The starting design was a nanobody (VHH) modelled against a Holliday junction resolvase from Clostridia. It sat along a helix near the target's C-terminus, with CDR1 against the early and middle turns, CDR3 at the far end, and CDR2 reaching across to neighbouring loops and a strand.

Target sequence: MGKASQRKGAAGERELALLLSKLGYDIERGGSLSFGEKPDLSGLPGVHVEVKRVERLNVAAAMAQAVRDAERFHDGAPAVFHRRNREQWLVTMRLDDWLSLYTCHKYADD

Starting design: QVQLVESGGGLVQAEGSLRLSCLVSGDVSIVAFMGWYRQAPGKQREFVARIFSFGITEYADSVRGRFTISKDNSKKTLYLQMGSLQPEDTAVYYCRLASLREYWGQGTQVTVSS

Predicted structure:
């Protein structure tokens, strides 16, 4: 993986962290000096955030990585937050995880 | 068919500990949360603790700091670790699985003597 790709990945993490912070989430980045001891971002309750800032996303590989890292960090449902140049941020997650989150609305009055 | 079977209840002295288990049999792929509820004689059933499929936990104020909810997905089992038990914790404890429909266990009795 080249230096340009690493810099684009790190910039993507900073961009997403700033965006979420402006929305009111208490977001913290893991940083490169963590040596993989922290997730890419933390502070989004119930969600393990995997960030991919790439033009061509391998969705299956990204989701597999997010699943493994979510199991390692125990920090929530694995979700890949990803964006191409000049496009919106998208979130990819397993269908069952999405439905589990969506179904919570049935219990809003609990 | 989905079934929930609680175990681990019993008689314990005040300040004691118990661990409740709830075994899920059958297949449920969509789970919003699982939780524990309790009902003392003559009272309405009340929320104790719940854990969402994505790992966030919530506790009733009366048990926060004393009880810990957890799950083991490989064993399809929900747990409630109860510490510093008091007589007012005496109740039947029910396991709940909240999905597209909800499921309840039959309950397990916890009795805390002074």
């Amino acid at each position: 993986m080249g230096k340009a790709s690493q810099r684009k990945g790190a910039a993507g993490e900073r961009e997403l962290a700033l965006l979420l912070s402006k929305l009111g989430y208490d977001i913290e980045r893991g940083g490169s000096l963590s040596f993989g001891e922290k997730p890419d971002l933390s502070g989004l309750p119930g969600v393990h955030v995997e960030v991919k800032r790439v033009e061509r996303l391998n969705v299956a590989a990204a989701m597999a990585q997010a699943v493994r890292d979510a199991e390692r960090f125990h920090d929530g449902a694995p979700a890949v937050f990803h964006r191409r140049n000049r496009e919106q941020w998208l979130v990819t997650m397993r269908l069952d995880d999405w439905l589990s989150l969506y179904t919570c609305h049935k219990y809003a009055d609990d | 068919q989905v079934q929930l079977v609680e175990s681990g209840g019993g008689l314990v002295q005040a300040e004691g500990s118990l661990r409740l288990s709830c075994l899920v049999s059958g297949d449920v792929s969509i789970v919003a949360f699982m939780g524990w509820y309790r009902q003392a004689p003559g009272k309405q059933r009340e929320f104790v603790a719940r854990i969402f499929s994505f790992g966030i936990t919530e506790y009733a104020d009366s048990v926060r700091g004393r009880f810990t909810i957890s799950k083991d997905n490989s064993k399809k089992t929900l747990y409630l670790q109860m510490g510093s038990l008091q007589p007012e914790d005496t109740a039947v404890y029910y396991c709940r699985l909240a999905s597209l429909r909800e499921y309840w266990g039959q309950g397990t009795q916890v009795t805390v003597s002074s």

Residues are numbered sequentially along each chain, not by an antibody scheme, and all edits were to the binder. The structures were computed rather than measured, and each edit's effect was judged from how a predictive model rated the interface.

In CDR1, I30 lay against target D96 and L99, V31 made a backbone hydrogen bond to target S100, A32 met target T103 and C104, and F33 rested on target Y107. In CDR2, F52 touched target C104, F54 fitted against target G46, G76, A77 and L101, and I56 covered target P45 and G46. In CDR3, R96 and A98 flanked target Y107, and R96 also formed a salt bridge with target D110. Binder S99 and L100 made backbone hydrogen bonds to target Y107 and K106, respectively.

Variant 1 combined S29P, F33N and L100M and scored far below the starting design. It could not be placed reliably on the target, so its contacts are unknown. Replacing the F33 ring with a small amide may have uncovered target Y107, although a proline restricting CDR1 could also have contributed.

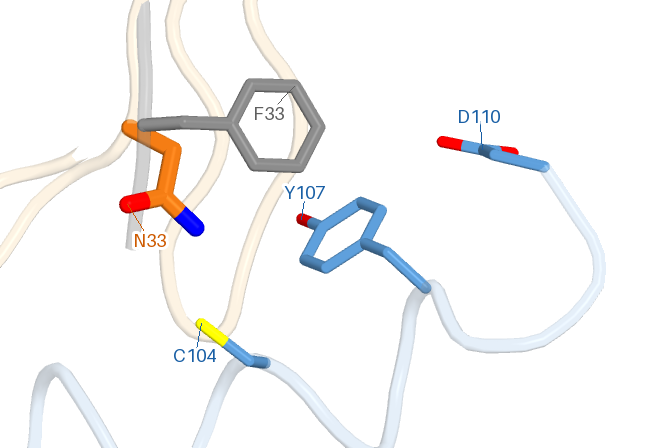
F33N, overlaid on the earlier pose, with the old side chain gray, the new one orange, and target C104, Y107 and D110 blue. Only one of the repeated predictions is pictured each time, with dashes for its possible hydrogen bonds; the text follows the consensus of the predictions, so the two can differ.

Variant 2, carrying S29P, F54N and T57I, gave a large predicted loss. No dependable pose emerged. Of the replaced residues, F54 had been the most engaged, while S29 only grazed target D96 and S100 and T57 had no consistent contact. Lost aromatic packing is one possible cause, but the edits were not separated.

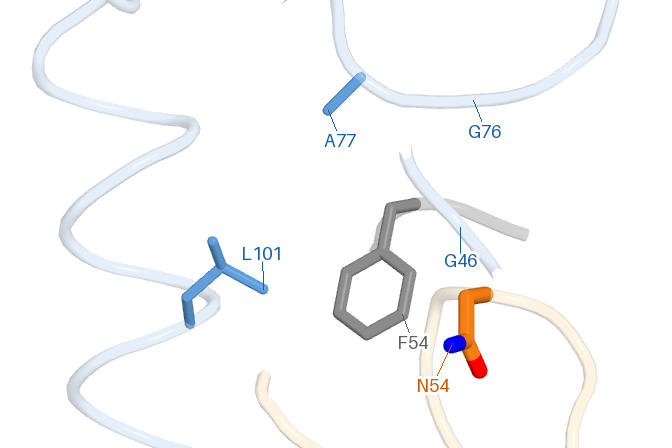
F54N beside target G46, G76, A77 and L101.

Variant 3 introduced S29R, R50K, F54W and R101W and was predicted to strengthen binding. R29 now lay against target D96 and formed a salt bridge that the short, neutral serine could not. The larger ring of W54 kept the phenylalanine's contacts and extended to target S100 and C104. K50 gave up a marginal contact with target D110, and W101, like the arginine before it, only brushed target Y107. Positions 29 and 54 are the likeliest sources of the gain, though neither was isolated. All four edits passed into the working design, the best sequence so far and the basis for further edits and comparisons.

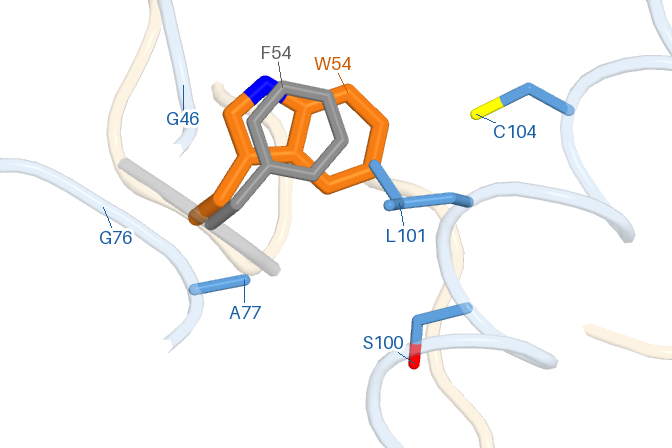
F54W among target G46, G76, A77, S100, L101 and C104.

Variant 4, the single edit W54N, came out far behind in the prediction. The tryptophan had spanned the target's loops and helix, and with asparagine the binder had no well-defined placement. In this sequence background, the complex apparently relied on that broad packing.

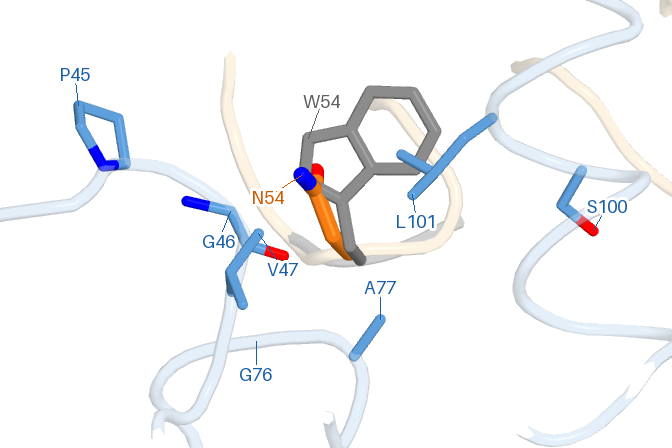
W54N, overlaid on the earlier pose, near target G46, G76, A77, S100 and L101.

Variant 5 made the edits F52T, S53G, L100M and E102S, which were predicted to destabilize the complex greatly. T52 lost the contact with target C104, and G53 no longer brushed target S100. CDR2 seemed to shift: W54 left target G46 and L101 for target A70 and P78, and I56 came off target P45. M100 kept the backbone bond to target K106 and position 102 stayed peripheral, which points to the CDR2 edits as the more probable cause.

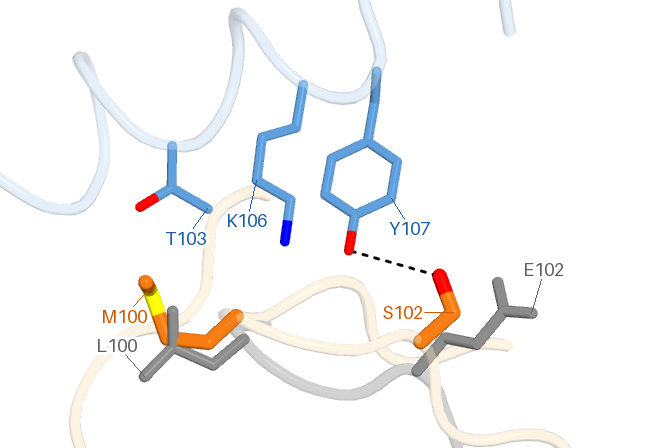
L100M and E102S with target T103, K106 and Y107.

Variant 6, with I30T, F33L and S53A, scored far below the working design. Its placement was uncertain. Threonine offers less nonpolar surface than I30 had presented to target L99, and leucine lacks the flat ring that F33 had set against target Y107, so either edit may have loosened CDR1 from the helix.

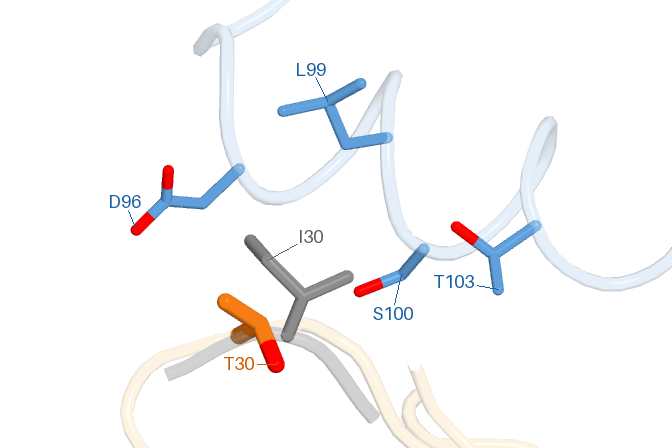
I30T, overlaid on the earlier pose, beside target D96, L99, S100 and T103.

In variant 7, I30G, A98V and S99R produced a large predicted loss. The model found no convincing arrangement. Glycine removed the side chain that had met target D96 and L99, while the bulkier residues at 98 and 99 may have crowded target Y107.

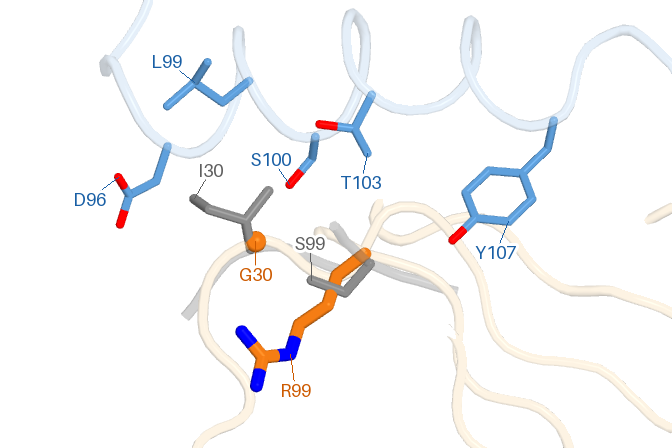
I30G and S99R, overlaid on the earlier pose, with target D96, L99, S100, T103 and Y107.

Variant 8 carried only R96N and was predicted to weaken binding sharply. The arginine had lain along target Y107 and paired with target D110. Asparagine is shorter and uncharged, and the lack of a reliable pose suggests that the reach, the charge or both were important.

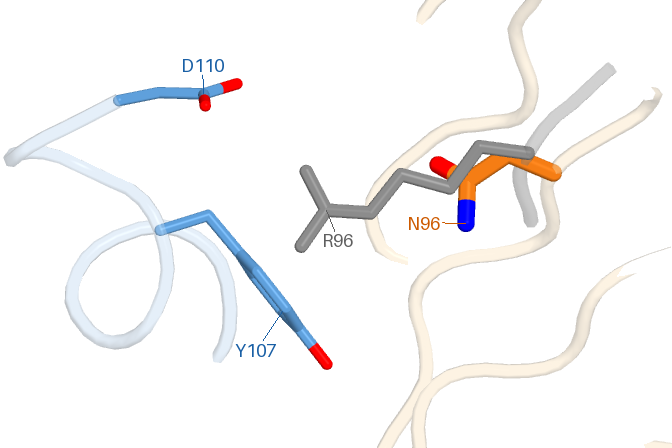
R96N beside target Y107 and D110.

Variant 9 combined W54N, L100R and W101D and came out ahead in the prediction. N54 retained only the contact with target G46, R100 kept the backbone bond to target K106, and D101 remained at the fringe of target Y107. These contacts do not explain the gain. Because W54N alone had fared so poorly on the same parent, one or both CDR3 edits evidently changed the result, showing how much an edit can depend on its company. All three were carried forward in the working design.

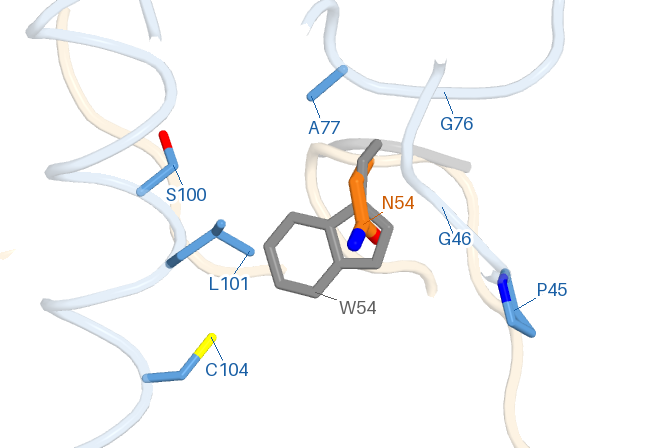
W54N with target P45, G46, G76, A77, S100, L101 and C104.

Variant 10, the single edit I56P, gave a predicted gain. Proline lay against target P45 and G46 just as isoleucine had. Its ring keeps a nonpolar surface while restricting the backbone, so it may have steadied CDR2 against this target loop. In this model, binder N54 also formed a hydrogen bond to the backbone of target G46. The working design took up I56P.

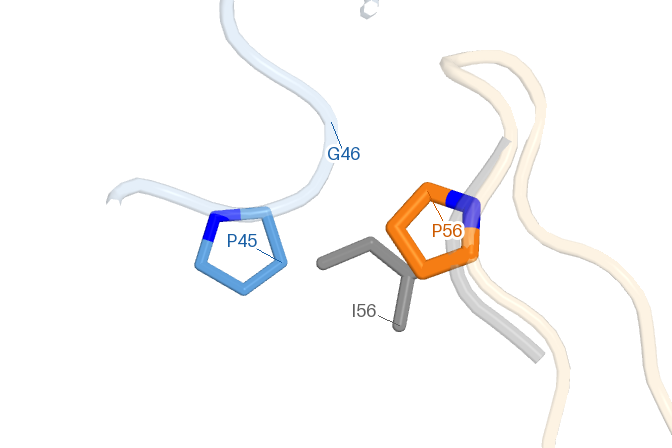
I56P against target P45 and G46.

Variant 11 brought together P56I, T57P, E58D and S99P and fell far behind in the prediction. It had no trustworthy pose. Besides undoing the preceding edit, it put a proline, which lacks an amide hydrogen, where S99 had made a backbone bond to target Y107. Binder T57 and E58 had no persistent contacts, although editing them could have altered the shape of CDR2.

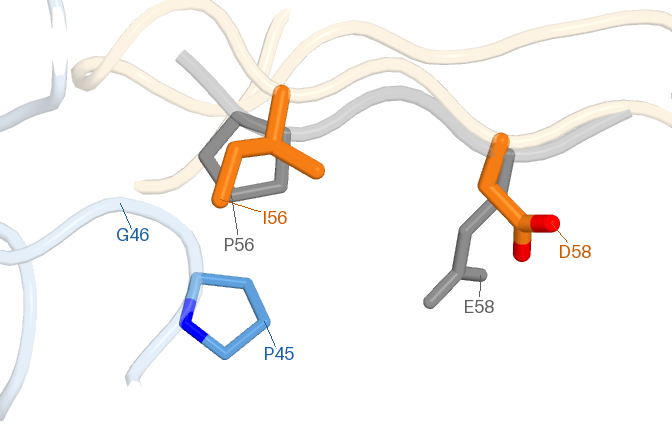
P56I and E58D, overlaid on the earlier pose, near target P45 and G46.

In variant 12, S99R alone was predicted to destabilize the complex severely. The binder could no longer be positioned with confidence. Although the bond from S99 to target Y107 involved backbone, the side chain evidently mattered, perhaps because serine supported the local shape of CDR3.

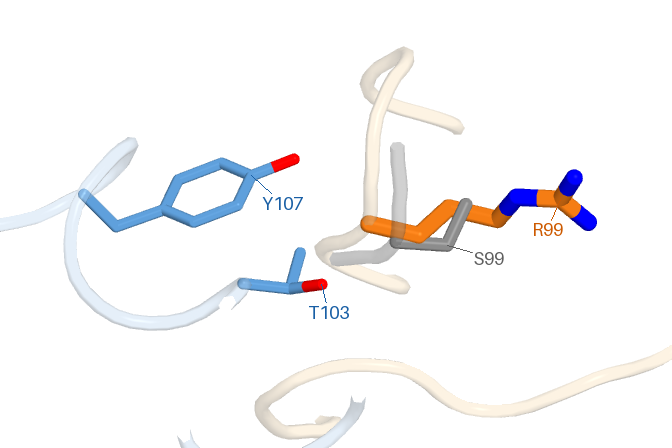
S99R, overlaid on the earlier pose, beside target T103 and Y107.

Variant 13, S99N, also scored far below the working design. Its pose was likewise unresolved. Since a modest, neutral side chain was not tolerated either, arginine's charge and length are unlikely to be the whole explanation, and the loop may need serine's small size or its hydroxyl.

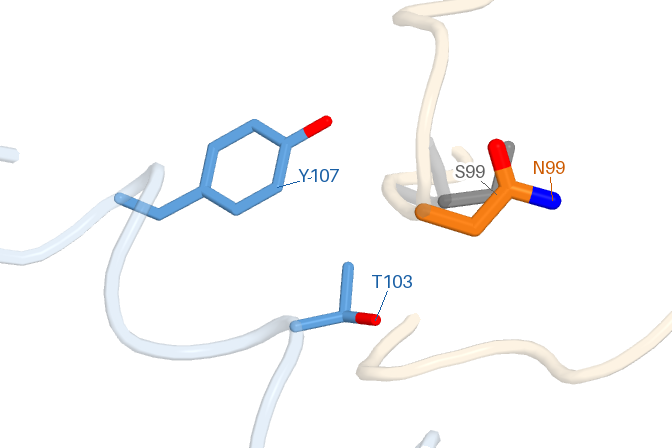
S99N, overlaid on the earlier pose, beside target T103 and Y107.

Variant 14 carried F33W, N54R, A98V and E102R and showed a large predicted loss. No clear placement was found. F33, A98 and, by this stage, E102 all lay against target Y107, so enlarging them together may have overfilled the space around that ring. N54R also replaced the residue bonded to target G46.

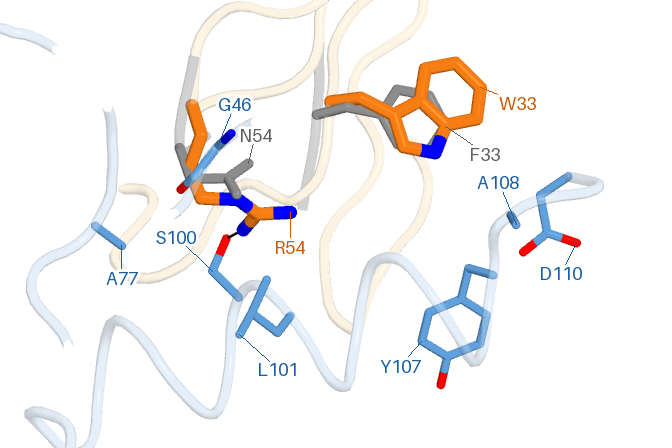
N54R and F33W with target G46, A77, L101, Y107 and D110.

Variant 15, comprising A32R, S53H, N54L and A98S, was predicted to weaken binding greatly. Its contacts could not be assigned. Arginine may not have fitted where the small A32 met target T103 and C104, and a leucine side chain cannot hydrogen-bond to target G46, but no single edit can be blamed.

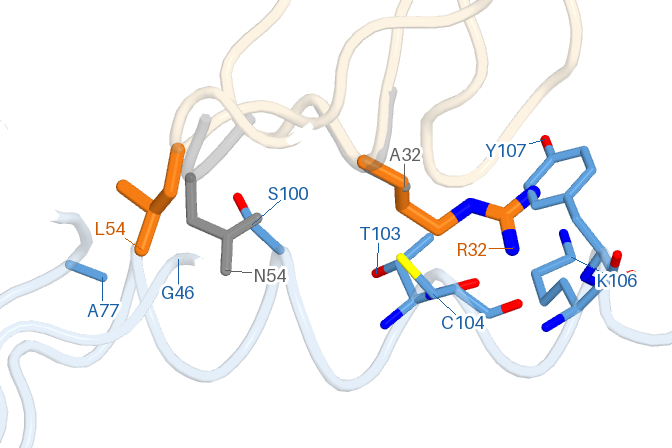
N54L and A32R, overlaid on the earlier pose, near target G46, A77, T103 and C104.

With R29K, F33S and S53Y, variant 16 came out far behind in the prediction. The model did not settle on a pose. Lysine preserved the charge facing target D96, so the stronger suspects are the loss of the F33 ring from target Y107 and the bulky tyrosine near target S100.

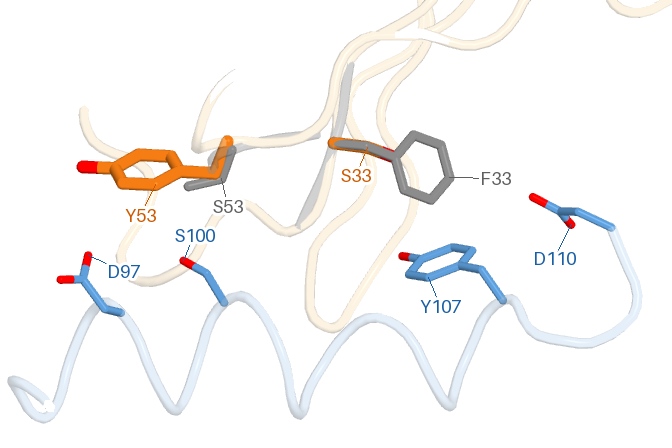
S53Y and F33S, overlaid on the earlier pose, with target D97, S100, Y107 and D110.

Variant 17, the single edit F52Y, scored about level with the working design. Tyrosine met target C104 as phenylalanine had, suggesting that the ring made the contact and the hydroxyl added little. The edit was not kept.

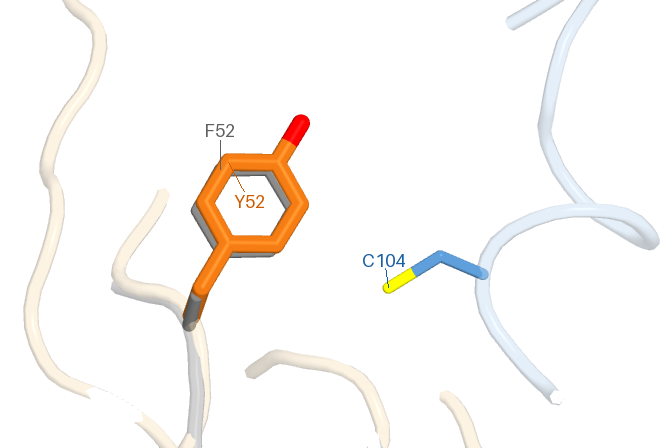
F52Y against target C104.

Variant 18 combined I30L, F52Y and S53G and gave a large predicted loss. L30 and Y52 kept their predecessors' contacts, while G53 lost a faint one with target S100. Elsewhere, binder A32 gained contact with target Y107, but R29 stopped packing against target D96 and V31 lost its backbone bond to target S100. As F52Y alone had been neutral, the altered branching at 30 or the added flexibility at 53 probably displaced CDR1.

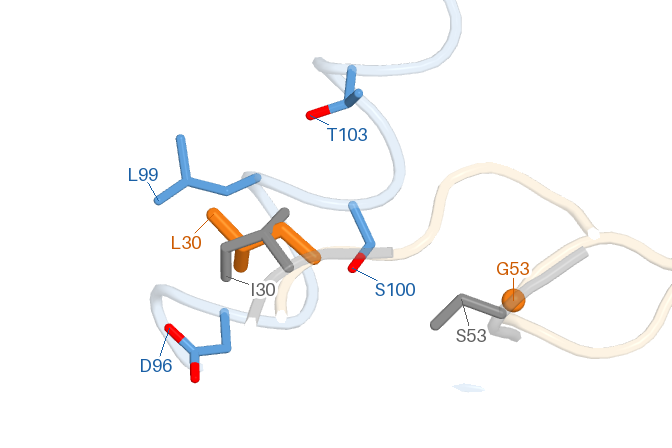
I30L and S53G beside target D96, L99, S100 and T103.

The best design overall was variant 10, which differed from the start by S29R, R50K, F54N, I56P, L100R and R101D. It scored far above the starting design, and its interface was predicted with confidence.

Final design: QVQLVESGGGLVQAEGSLRLSCLVSGDVRIVAFMGWYRQAPGKQREFVAKIFSNGPTEYADSVRGRFTISKDNSKKTLYLQMGSLQPEDTAVYYCRLASRDEYWGQGTQVTVSS

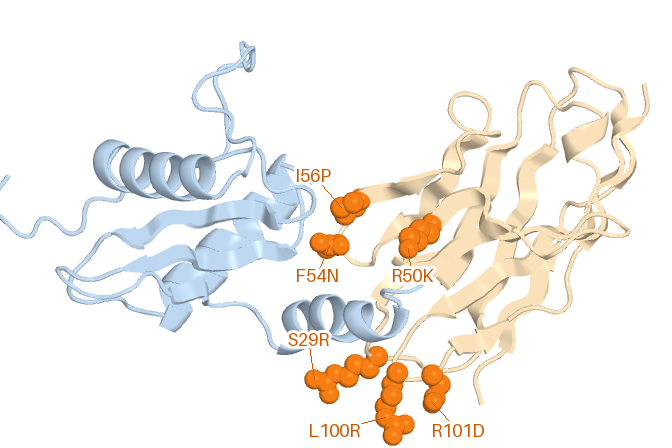
The whole final complex, with the target pale blue, the binder pale orange and the side chains that differ from the start as orange spheres.

Against this target, the predictions favor a binder that follows the helix closely and meets an acidic residue at each end, with R29 at target D96 and R96 at target D110. Of these, only R96 was tested alone. Between them, the favored arrangement has nonpolar I30 on target L99, the V31 backbone bond to target S100, a small A32 against the helix, and phenylalanine or tyrosine at 52 over target C104. Target Y107 is surrounded by binder F33, R96, A98 and E102, with backbone bonds from S99 and R100 securing that end of the helix.

At the target's P45 and G46 loop, the predictions prefer proline to isoleucine at binder position 56. Position 54 can hold a broad aromatic ring or a hydrogen-bonding asparagine, but asparagine did well only alongside R100 and D101. The clearest things to avoid are shortening and neutralizing R96 and enlarging S99. Replacing I30, F33 or S53, or enlarging A32 or A98, also accompanied large predicted losses, although always together with other edits.